Designing a nanobody against a bacterial DUF2185 domain-containing protein

The target, a DUF2185 domain-containing protein: MLRRVTKLNSERRKDDSWPFRDPPEVAVFISKKILSGEEWIYCVTHDADDGAWQFHPASGFISEDDVSIVSLRTVYQLDPSIESLVDLPLGHMAWRETQRNSWEIQKNET

The starting nanobody, numbered sequentially along its chain: DVQLVESGGGVVQPGGSLRLSCVASGYISFIFYVGWYRQAPGKEREKVAHITGFLNIKYADSAKGRFTISRDESKNTVYLQMNSLRPEDTAAYYCRARQPPSRDSYWGQGTLVTVSS

Folding the sequences together gives this model.
């Protein structure tokens, strides 16, 4: 049995500390290409209208057939680097040139 | 930089239909905003419709129920289907897009729509 009977501090801390203000179960929009591993998260938006999070690859115009709805927890488990974006304000987006780069933030003015 | 070229304008009778296209080319990263605007002679440019993100579509009141914005990723194209056209829809129609890293909008040069008998 593996189970470490008393969880390690790091595991317990991980389980106890959810980094976003949004609940882990909140629905978010993500590209199917990111979910499949074909693409990586290039751009994140935090929409002013409804507070939704969206996760996009570098793919030009968005295909409506490419959208999936998952929990924010699912996206965090897929790519923990989005933890850097917990303070991304409403109406802003973050993008990065490569998956290894830091996020660049800009206002999402329409 | 992305370049936007509109097409599909023309002269049509009231009650008619037109489909406008906006084709994006050049350097394309991720277009997080695309919209249609129009400017009638002597008037300010006004928004007609936009798409943000995956599914966030908004229409001006004047367009609701008559116009439909859509896109085709495979052709880097955004459309405005205009039905039940009226003389007051006469305007130059412009495509607007936004993508990182630019903090400014990209605009097409416009396509003219004339609705008259």
């Amino acid at each position: 049995m593996l189970r470490r009977v008393t969880k390690l501090n790091s595991e317990r801390r991980k389980d106890d500390s959810w980094p976003f203000r949004d609940p882990p179960e909140v629905a978010v929009f993500i590209s199917k290409k990111i979910l499949s591993g074909e693409e990586w998260i290039y751009c994140v938006t935090h929409d002013a209208d409804d507070g939704a999070w969206q996760f996009h690859p570098a793919s030009g115009f968005i295909s409506e057939d490419d959208v999936s709805i998952v929990s924010l927890r699912t996206v965090y488990q897929l790519d923990p680097s989005i933890e850097s974006l917990v303070d991304l304000p409403l109406g802003h987006m973050a993008w990065r040139e490569t998956q290894r780069n830091s996020w660049e933030i800009q206002k999402n003015e329409t | 930089d992305v370049q936007l070229v509109e097409s599909g304008g023309g002269v049509v009778q009231p009650g008619g239909s037109l489909r406008l296209s906006c084709v994006a080319s050049g350097y394309i990263s991720f277009i997080f905003y695309v919209g249609w605007y129009r400017q009638a002679p002597g008037k300010e440019r006004e928004k007609v419709a936009h798409i943000t993100g995956f599914l966030n579509i908004k229409y001006a009141d004047s367009a609701k129920g008559r116009f439909t914005i859509s896109r085709d990723e495979s052709k880097n194209t955004v459309y405005l289907q205009m039905n039940s056209l009226r003389p007051e829809d006469t305007a130059a129609y412009y495509c607007r897009a936004r993508q990182p890293p630019s903090r400014d909008s990209y605009w097409g040069q416009g396509t003219l729509v004339t609705v008259s008998s």

All structures and binding changes here come from a computational model, not from measurement.

1. What does G53N/F54D/R96K do to the starting nanobody? In CDR2, F54 lies against target F29, I30, Q54, H56, I62 and V67, while G53 and CDR3's R96 only graze the target. Prediction: Binding is greatly weakened, and the model cannot place the variant reliably. Putting a charge into a largely hydrophobic site is a plausible cause, though the three changes cannot be separated.

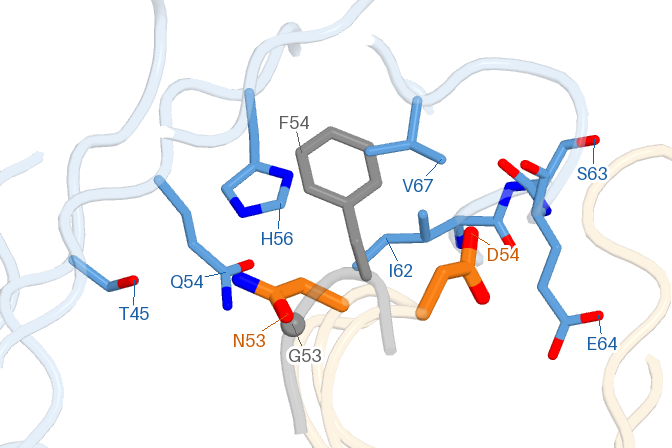
F54D and G53N laid onto the parent's pose near target Q54, H56, I62 and V67, with old side chains gray, new ones orange and target residues blue. Each close-up shows one of several predicted models, with close polar atoms joined by dashes; the discussion ignores those that don't recur across predictions.

2. How does G53W/F54I/P100D fare? It alters the same CDR2 pair along with CDR3's P100, which rests on target Y42, M93 and W95. Prediction: The variant is far less likely to bind, by the model, and has no dependable binding position. Tryptophan may be too bulky, or aspartate may suit the proline's nonpolar surroundings poorly.

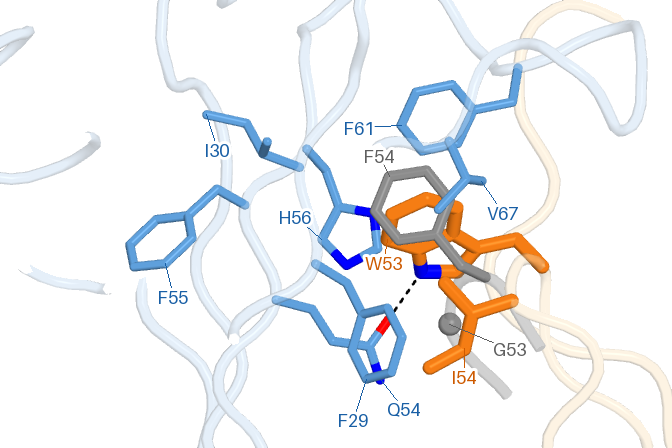
F54I and G53W near target F29, Q54, H56 and V67.

3. What about G53W/N56R/R98E? G53 makes little contact, N56 in CDR2 hydrogen-bonds to target D49, and R98 in CDR3 bonds to the backbone of target E109. Prediction: The combination is expected to be severely damaging, and no reliable complex emerges. Crowding at position 53 is again possible, as is repulsion between the new glutamate and target E109.

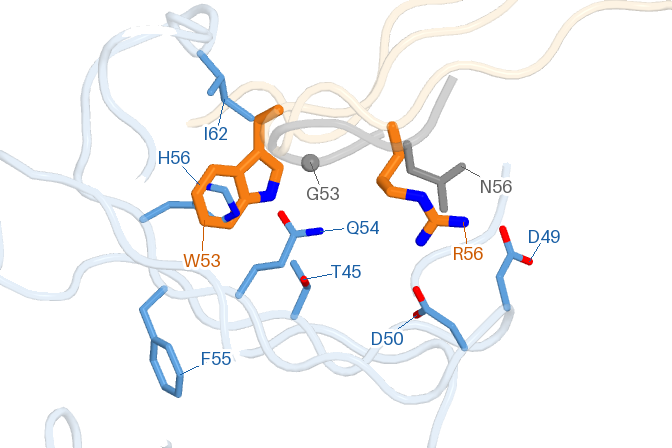
G53W and N56R laid onto the parent's pose near target D49, D50, Q54 and H56.

4. What happens with F54I alone, which removes the CDR2 ring from the hydrophobic patch around target F29, I62 and V67? Prediction: The change is modelled as tolerated, and the starting design remains the parent sequence. Isoleucine loses target I30 and H56 but keeps F29, Q54, I62 and V67, apparently enough packing to do the job. F54I by itself therefore does not account for variant 2.

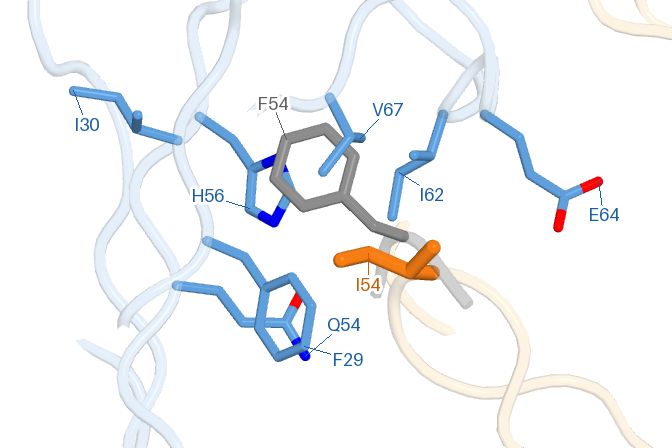
F54I among target F29, I30, Q54, H56, I62 and V67.

5. How does CDR1 respond to S29L/F32L/Y33H? S29 touches target Y42 and pairs its backbone with target S59 and G60. F32 meets target M93 and N108, and Y33 meets target T110. Prediction: Binding is computed to be much weaker. With no trustworthy structure for the variant, contacts cannot tell us which change is responsible.

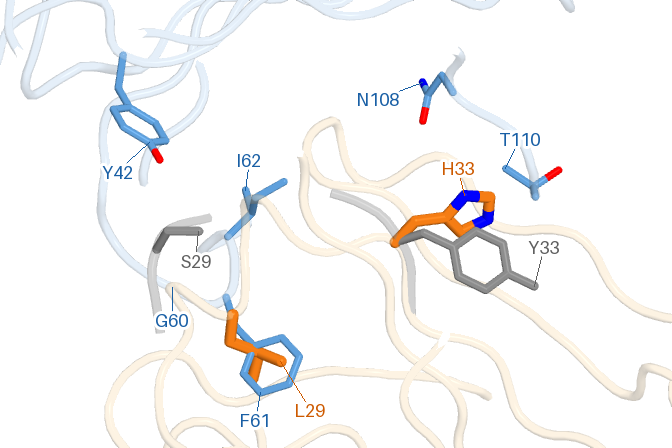
S29L and Y33H laid onto the parent's pose near target Y42, G60, N108 and T110.

6. What follows from P101A, at a CDR3 proline that leans on target W95? Prediction: The model expects stronger binding, and this variant becomes the parent sequence. Alanine still touches W95, while binder F32 loses target N108 and binder N56 loses its bond to target D49. The contacts do not explain the gain, though a loop freed from one proline's constraint may settle more comfortably.

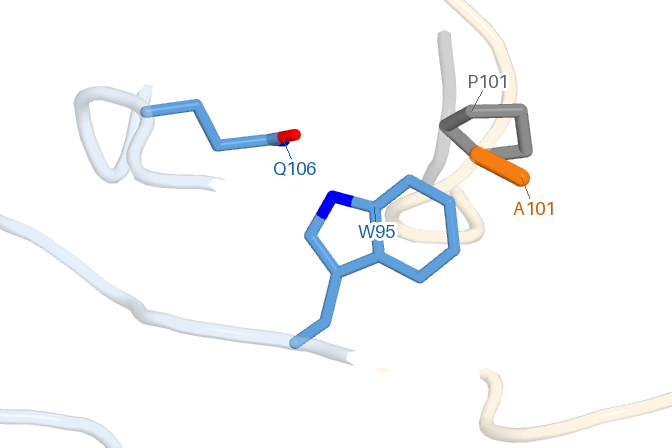
P101A beside target W95 and Q106.

7. With A101 in place, what does F54I do? The CDR2 phenylalanine still occupies its hydrophobic patch and also touches target S31. Prediction: Modelled binding is again about level, and the change is not kept. Isoleucine contacts target F29, Q54, H56 and V67, suggesting that a sizeable aliphatic side chain can stand in for the ring.

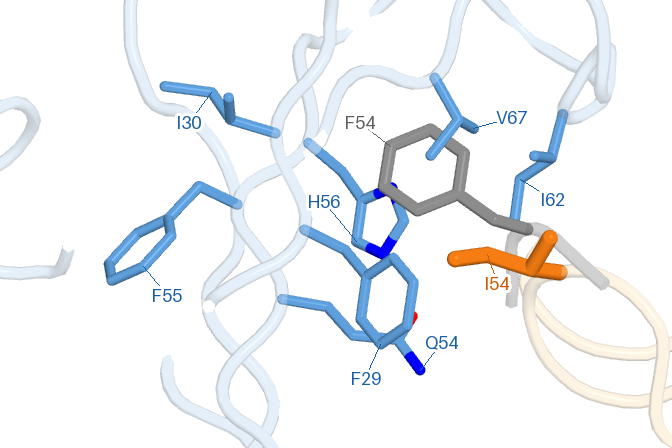
F54I among target F29, Q54, H56, I62 and V67.

8. What should we expect of S29R/T52K/R103K? S29 in CDR1 hydrogen-bonds to target Y42, S59 and G60, T52 in CDR2 brushes target T110, and R103 in CDR3 has no lasting contact. Prediction: The set is computed to be advantageous and joins the parent sequence. R29 keeps the backbone bonds and adds a salt bridge to target E97, K52 reaches target N108 and T110, and K103 stays unengaged. Long, positive side chains plausibly suit this acidic surface, but no single change can take the credit.

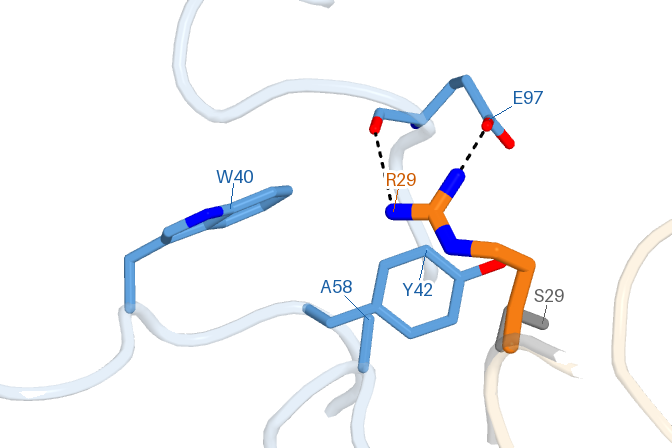
S29R near target W40, Y42, A58 and E97.

9. Does F30I matter, given that this CDR1 ring sits against target Y42, C43, H56 and I62? Prediction: The variant is about as likely to bind, by the model, so the parent sequence keeps F30. Isoleucine gives up C43 but holds the other partners. Hydrophobic bulk seems to count for more here than aromaticity.

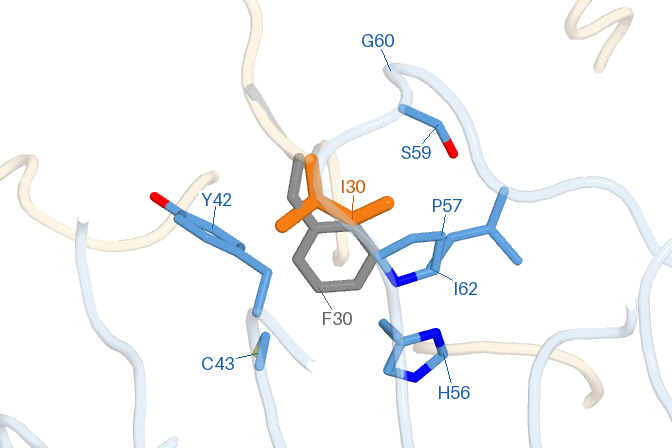
F30I against target Y42, C43, H56 and I62.

10. What if F32Q puts a polar amide where a CDR1 ring touches target M93? Prediction: The change is expected to be tolerated, with no gain to carry forward. Glutamine still lies on M93 and hydrogen-bonds to target N108, while binder K52 shifts its bond from target N108 to E109. These gains and losses may roughly cancel.

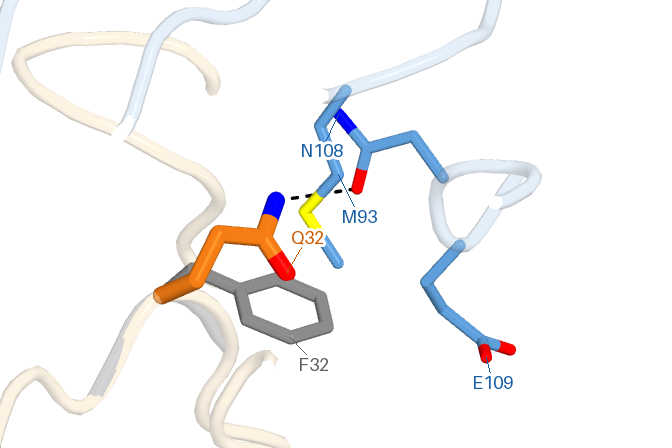
F32Q beside target M93, N108 and E109.

11. How does F30R/Y33F/G53K compare with the parent sequence? In CDR1, F30 nestles among target Y42, C43, H56 and I62, and Y33 touches target T110. In CDR2, G53 skims target Q54. Prediction: Computed binding falls sharply, with no convincing placement of the nanobody. Burying arginine's charge could be costly. Every variant replacing G53 has also fared badly, though always alongside other changes.

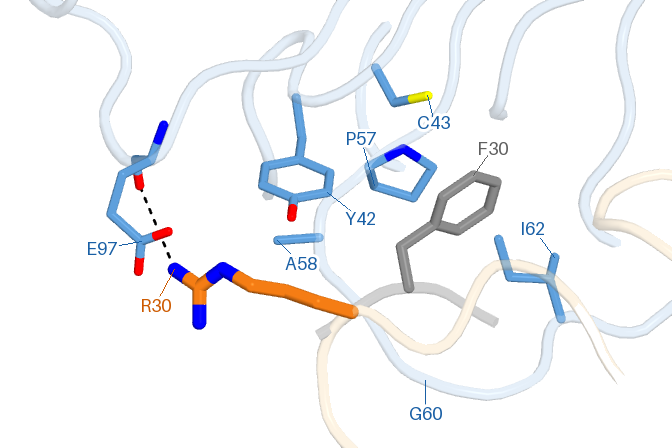
F30R near target Y42, C43, I62 and E97.

12. Where does I31K/Y33V/F54L lead? I31 in CDR1 pairs its backbone with target G60 and lies against target F61, Y33 contacts target T110, and F54 covers the patch around target I62. Prediction: The model finds these changes highly damaging and yields no reliable arrangement. Since position 54 accepts the similar isoleucine, lysine beside F61 or the lost ring at 33 seems a likelier cause than leucine, but none is tested alone.

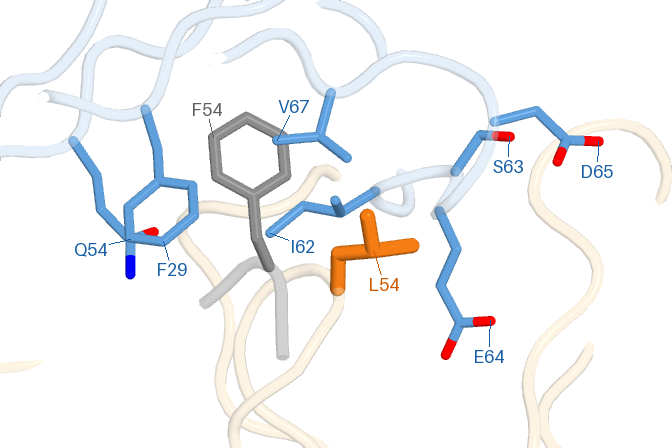
F54L laid onto the parent's pose near target F29, Q54, I62 and V67.

13. What comes of N56H, at the CDR2 asparagine that hydrogen-bonds to target D49? Prediction: The variant is more likely to bind, by the model, and becomes the parent sequence. The histidine bonds to target D47 and lies against D47, D49 and D50, while binder K52 gains a salt bridge to D49. Its ring probably offers this acidic stretch more surface while still donating a hydrogen bond.

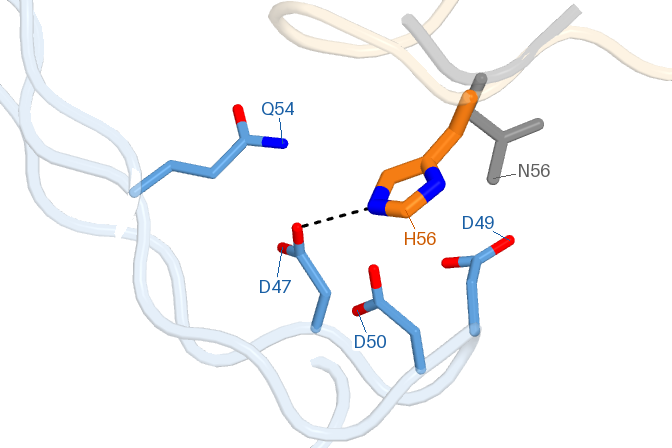
N56H beside target D47, D49, D50 and Q54.

14. What is the effect of L55A, which shortens a CDR2 leucine resting on target F29? Prediction: The change is expected to weaken binding, so leucine stays. Alanine loses F29 and scarcely reaches target E64, and the salt bridge from binder K52 to target D49 disappears. Leucine may both cover the aromatic ring and help position the loop.

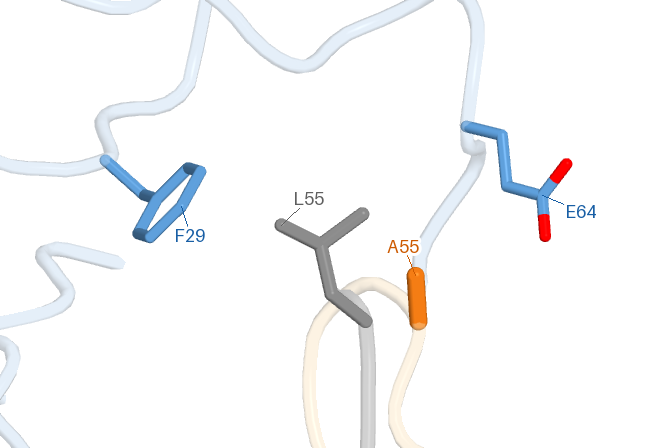
L55A near target F29 and E64.

15. And F32L by itself, at the CDR1 contact with target M93? Prediction: Modelled binding is essentially unchanged, and the parent sequence stands. Leucine keeps M93 and adds target T45, so it appears to replace the ring's packing adequately. That hints that F32L alone is not behind variant 5, although the background now differs.

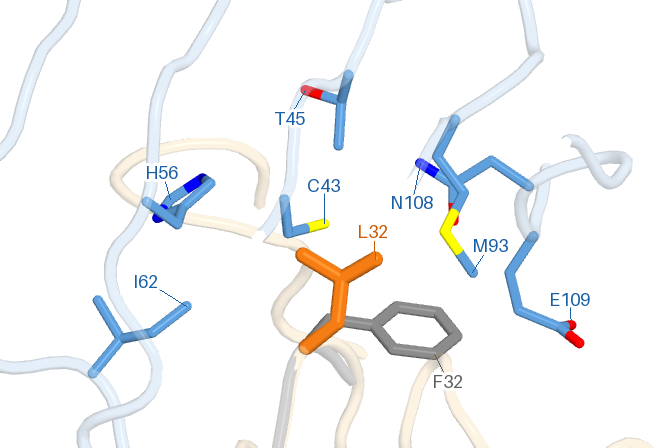
F32L near target T45, M93 and N108.

16. What does R29N do? This CDR1 arginine lies on target Y42, forms a salt bridge with target E97 and pairs its backbone with target G60. Prediction: The change is computed to be neutral and is not adopted. Asparagine loses Y42 and E97 but makes backbone bonds with target S59 and G60. The backbone pairing may be what matters, and the salt bridge looks dispensable in this design.

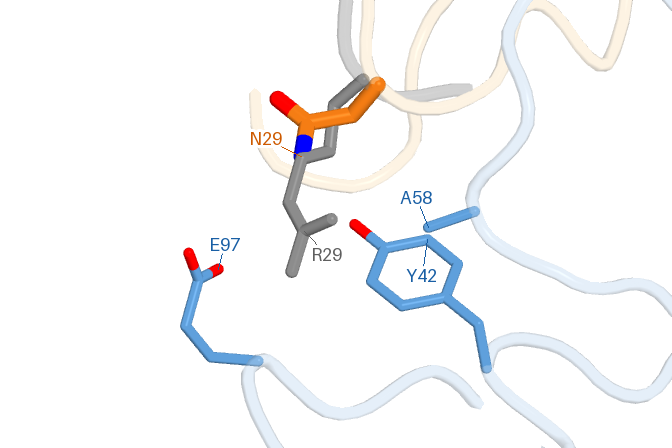
R29N near target Y42, A58 and E97.

17. What if F54Y adds a hydroxyl to the CDR2 ring lodged among target F29, I30, I62 and V67? Prediction: The variant is less likely to bind, by the model, and is set aside. Tyrosine keeps most of the packing and bonds to the backbones of target S31 and F55, but binder K52 loses its salt bridge. The new hydrogen bonds may not repay the cost of stripping water from the hydroxyl and fitting it in.

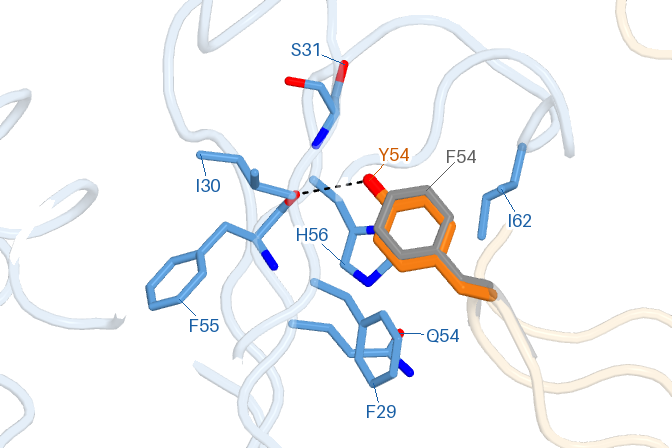
F54Y among target F29, I30, S31, F55 and I62.

18. How does F32T fare, with a short, branched side chain replacing the CDR1 ring on target M93? Prediction: It is expected to weaken binding greatly, and F32 stays. Threonine still touches M93, while binder H56 moves its hydrogen bond from target D47 to D50. The contacts hardly explain so large a loss. Since glutamine and leucine are tolerated, threonine may be too short, or its branching next to the backbone may distort the loop.

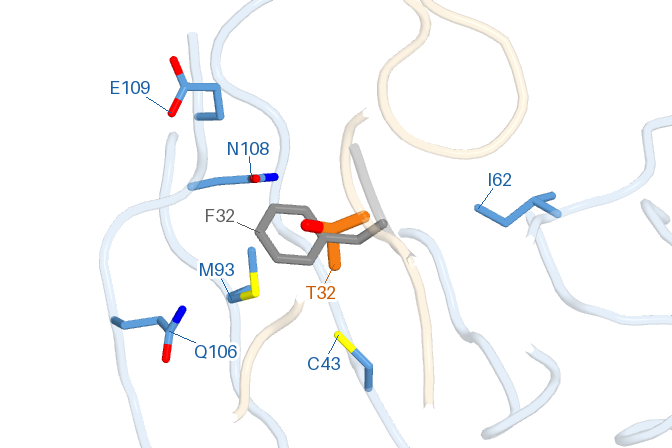
F32T near target C43, M93 and N108.

19. What does F54A do, leaving a methyl group where the CDR2 ring spans the patch from target F29 to V67? Prediction: The change is modelled as damaging and is not kept. Alanine touches only target I62, and binder K52 again loses target D49. Unlike isoleucine, it probably leaves too much of the hydrophobic site empty.

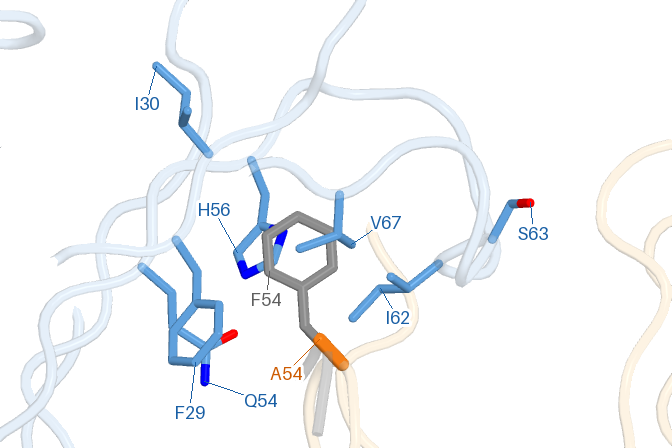
F54A among target F29, I30, Q54, H56, I62 and V67.

The best design overall is variant 13, which carries S29R/T52K/N56H/P101A/R103K. It is predicted to bind far better than the start, through a confidently modelled interface.

Its sequence: DVQLVESGGGVVQPGGSLRLSCVASGYIRFIFYVGWYRQAPGKEREKVAHIKGFLHIKYADSAKGRFTISRDESKNTVYLQMNSLRPEDTAAYYCRARQPASKDSYWGQGTLVTVSS

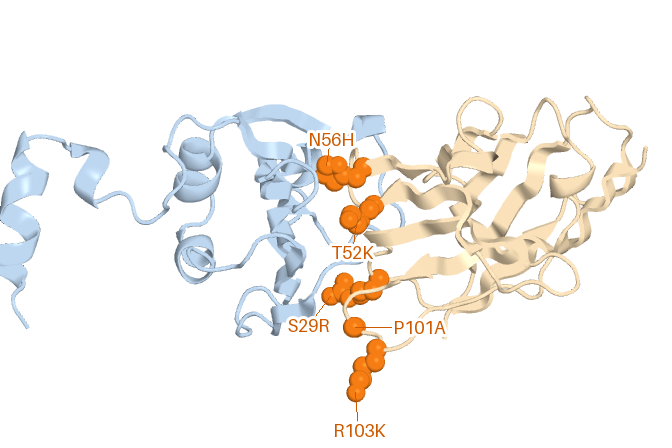
The final complex, with the target pale blue, the binder pale orange and the side chains that differ from the start as orange spheres.

So what does this target want from a binder? The predictions favor a hydrophobic center: phenylalanine or isoleucine at binder positions 30 and 54, and leucine at 55 against target F29. They retain the CDR1 backbone pairing at 29 and 31 with target G60, beside target F61, which binder A24, I31, V34 and V78 surround. Position 29 accepts arginine or asparagine, and position 32 takes phenylalanine, leucine or glutamine against target M93.

Around that center, the predictions favor histidine at 56 facing target D47, D49 and D50, and alanine at 101 beside P100 on target W95. Binder K52, R96 and R98 meet acidic target residues, although their separate contributions are untested. The model disfavors threonine at 32, alanine or tyrosine at 54, and alanine at 55. It also disfavors variants that replace G53 or put charges at 30, 31, 54 or 100, though that evidence comes only from combined changes.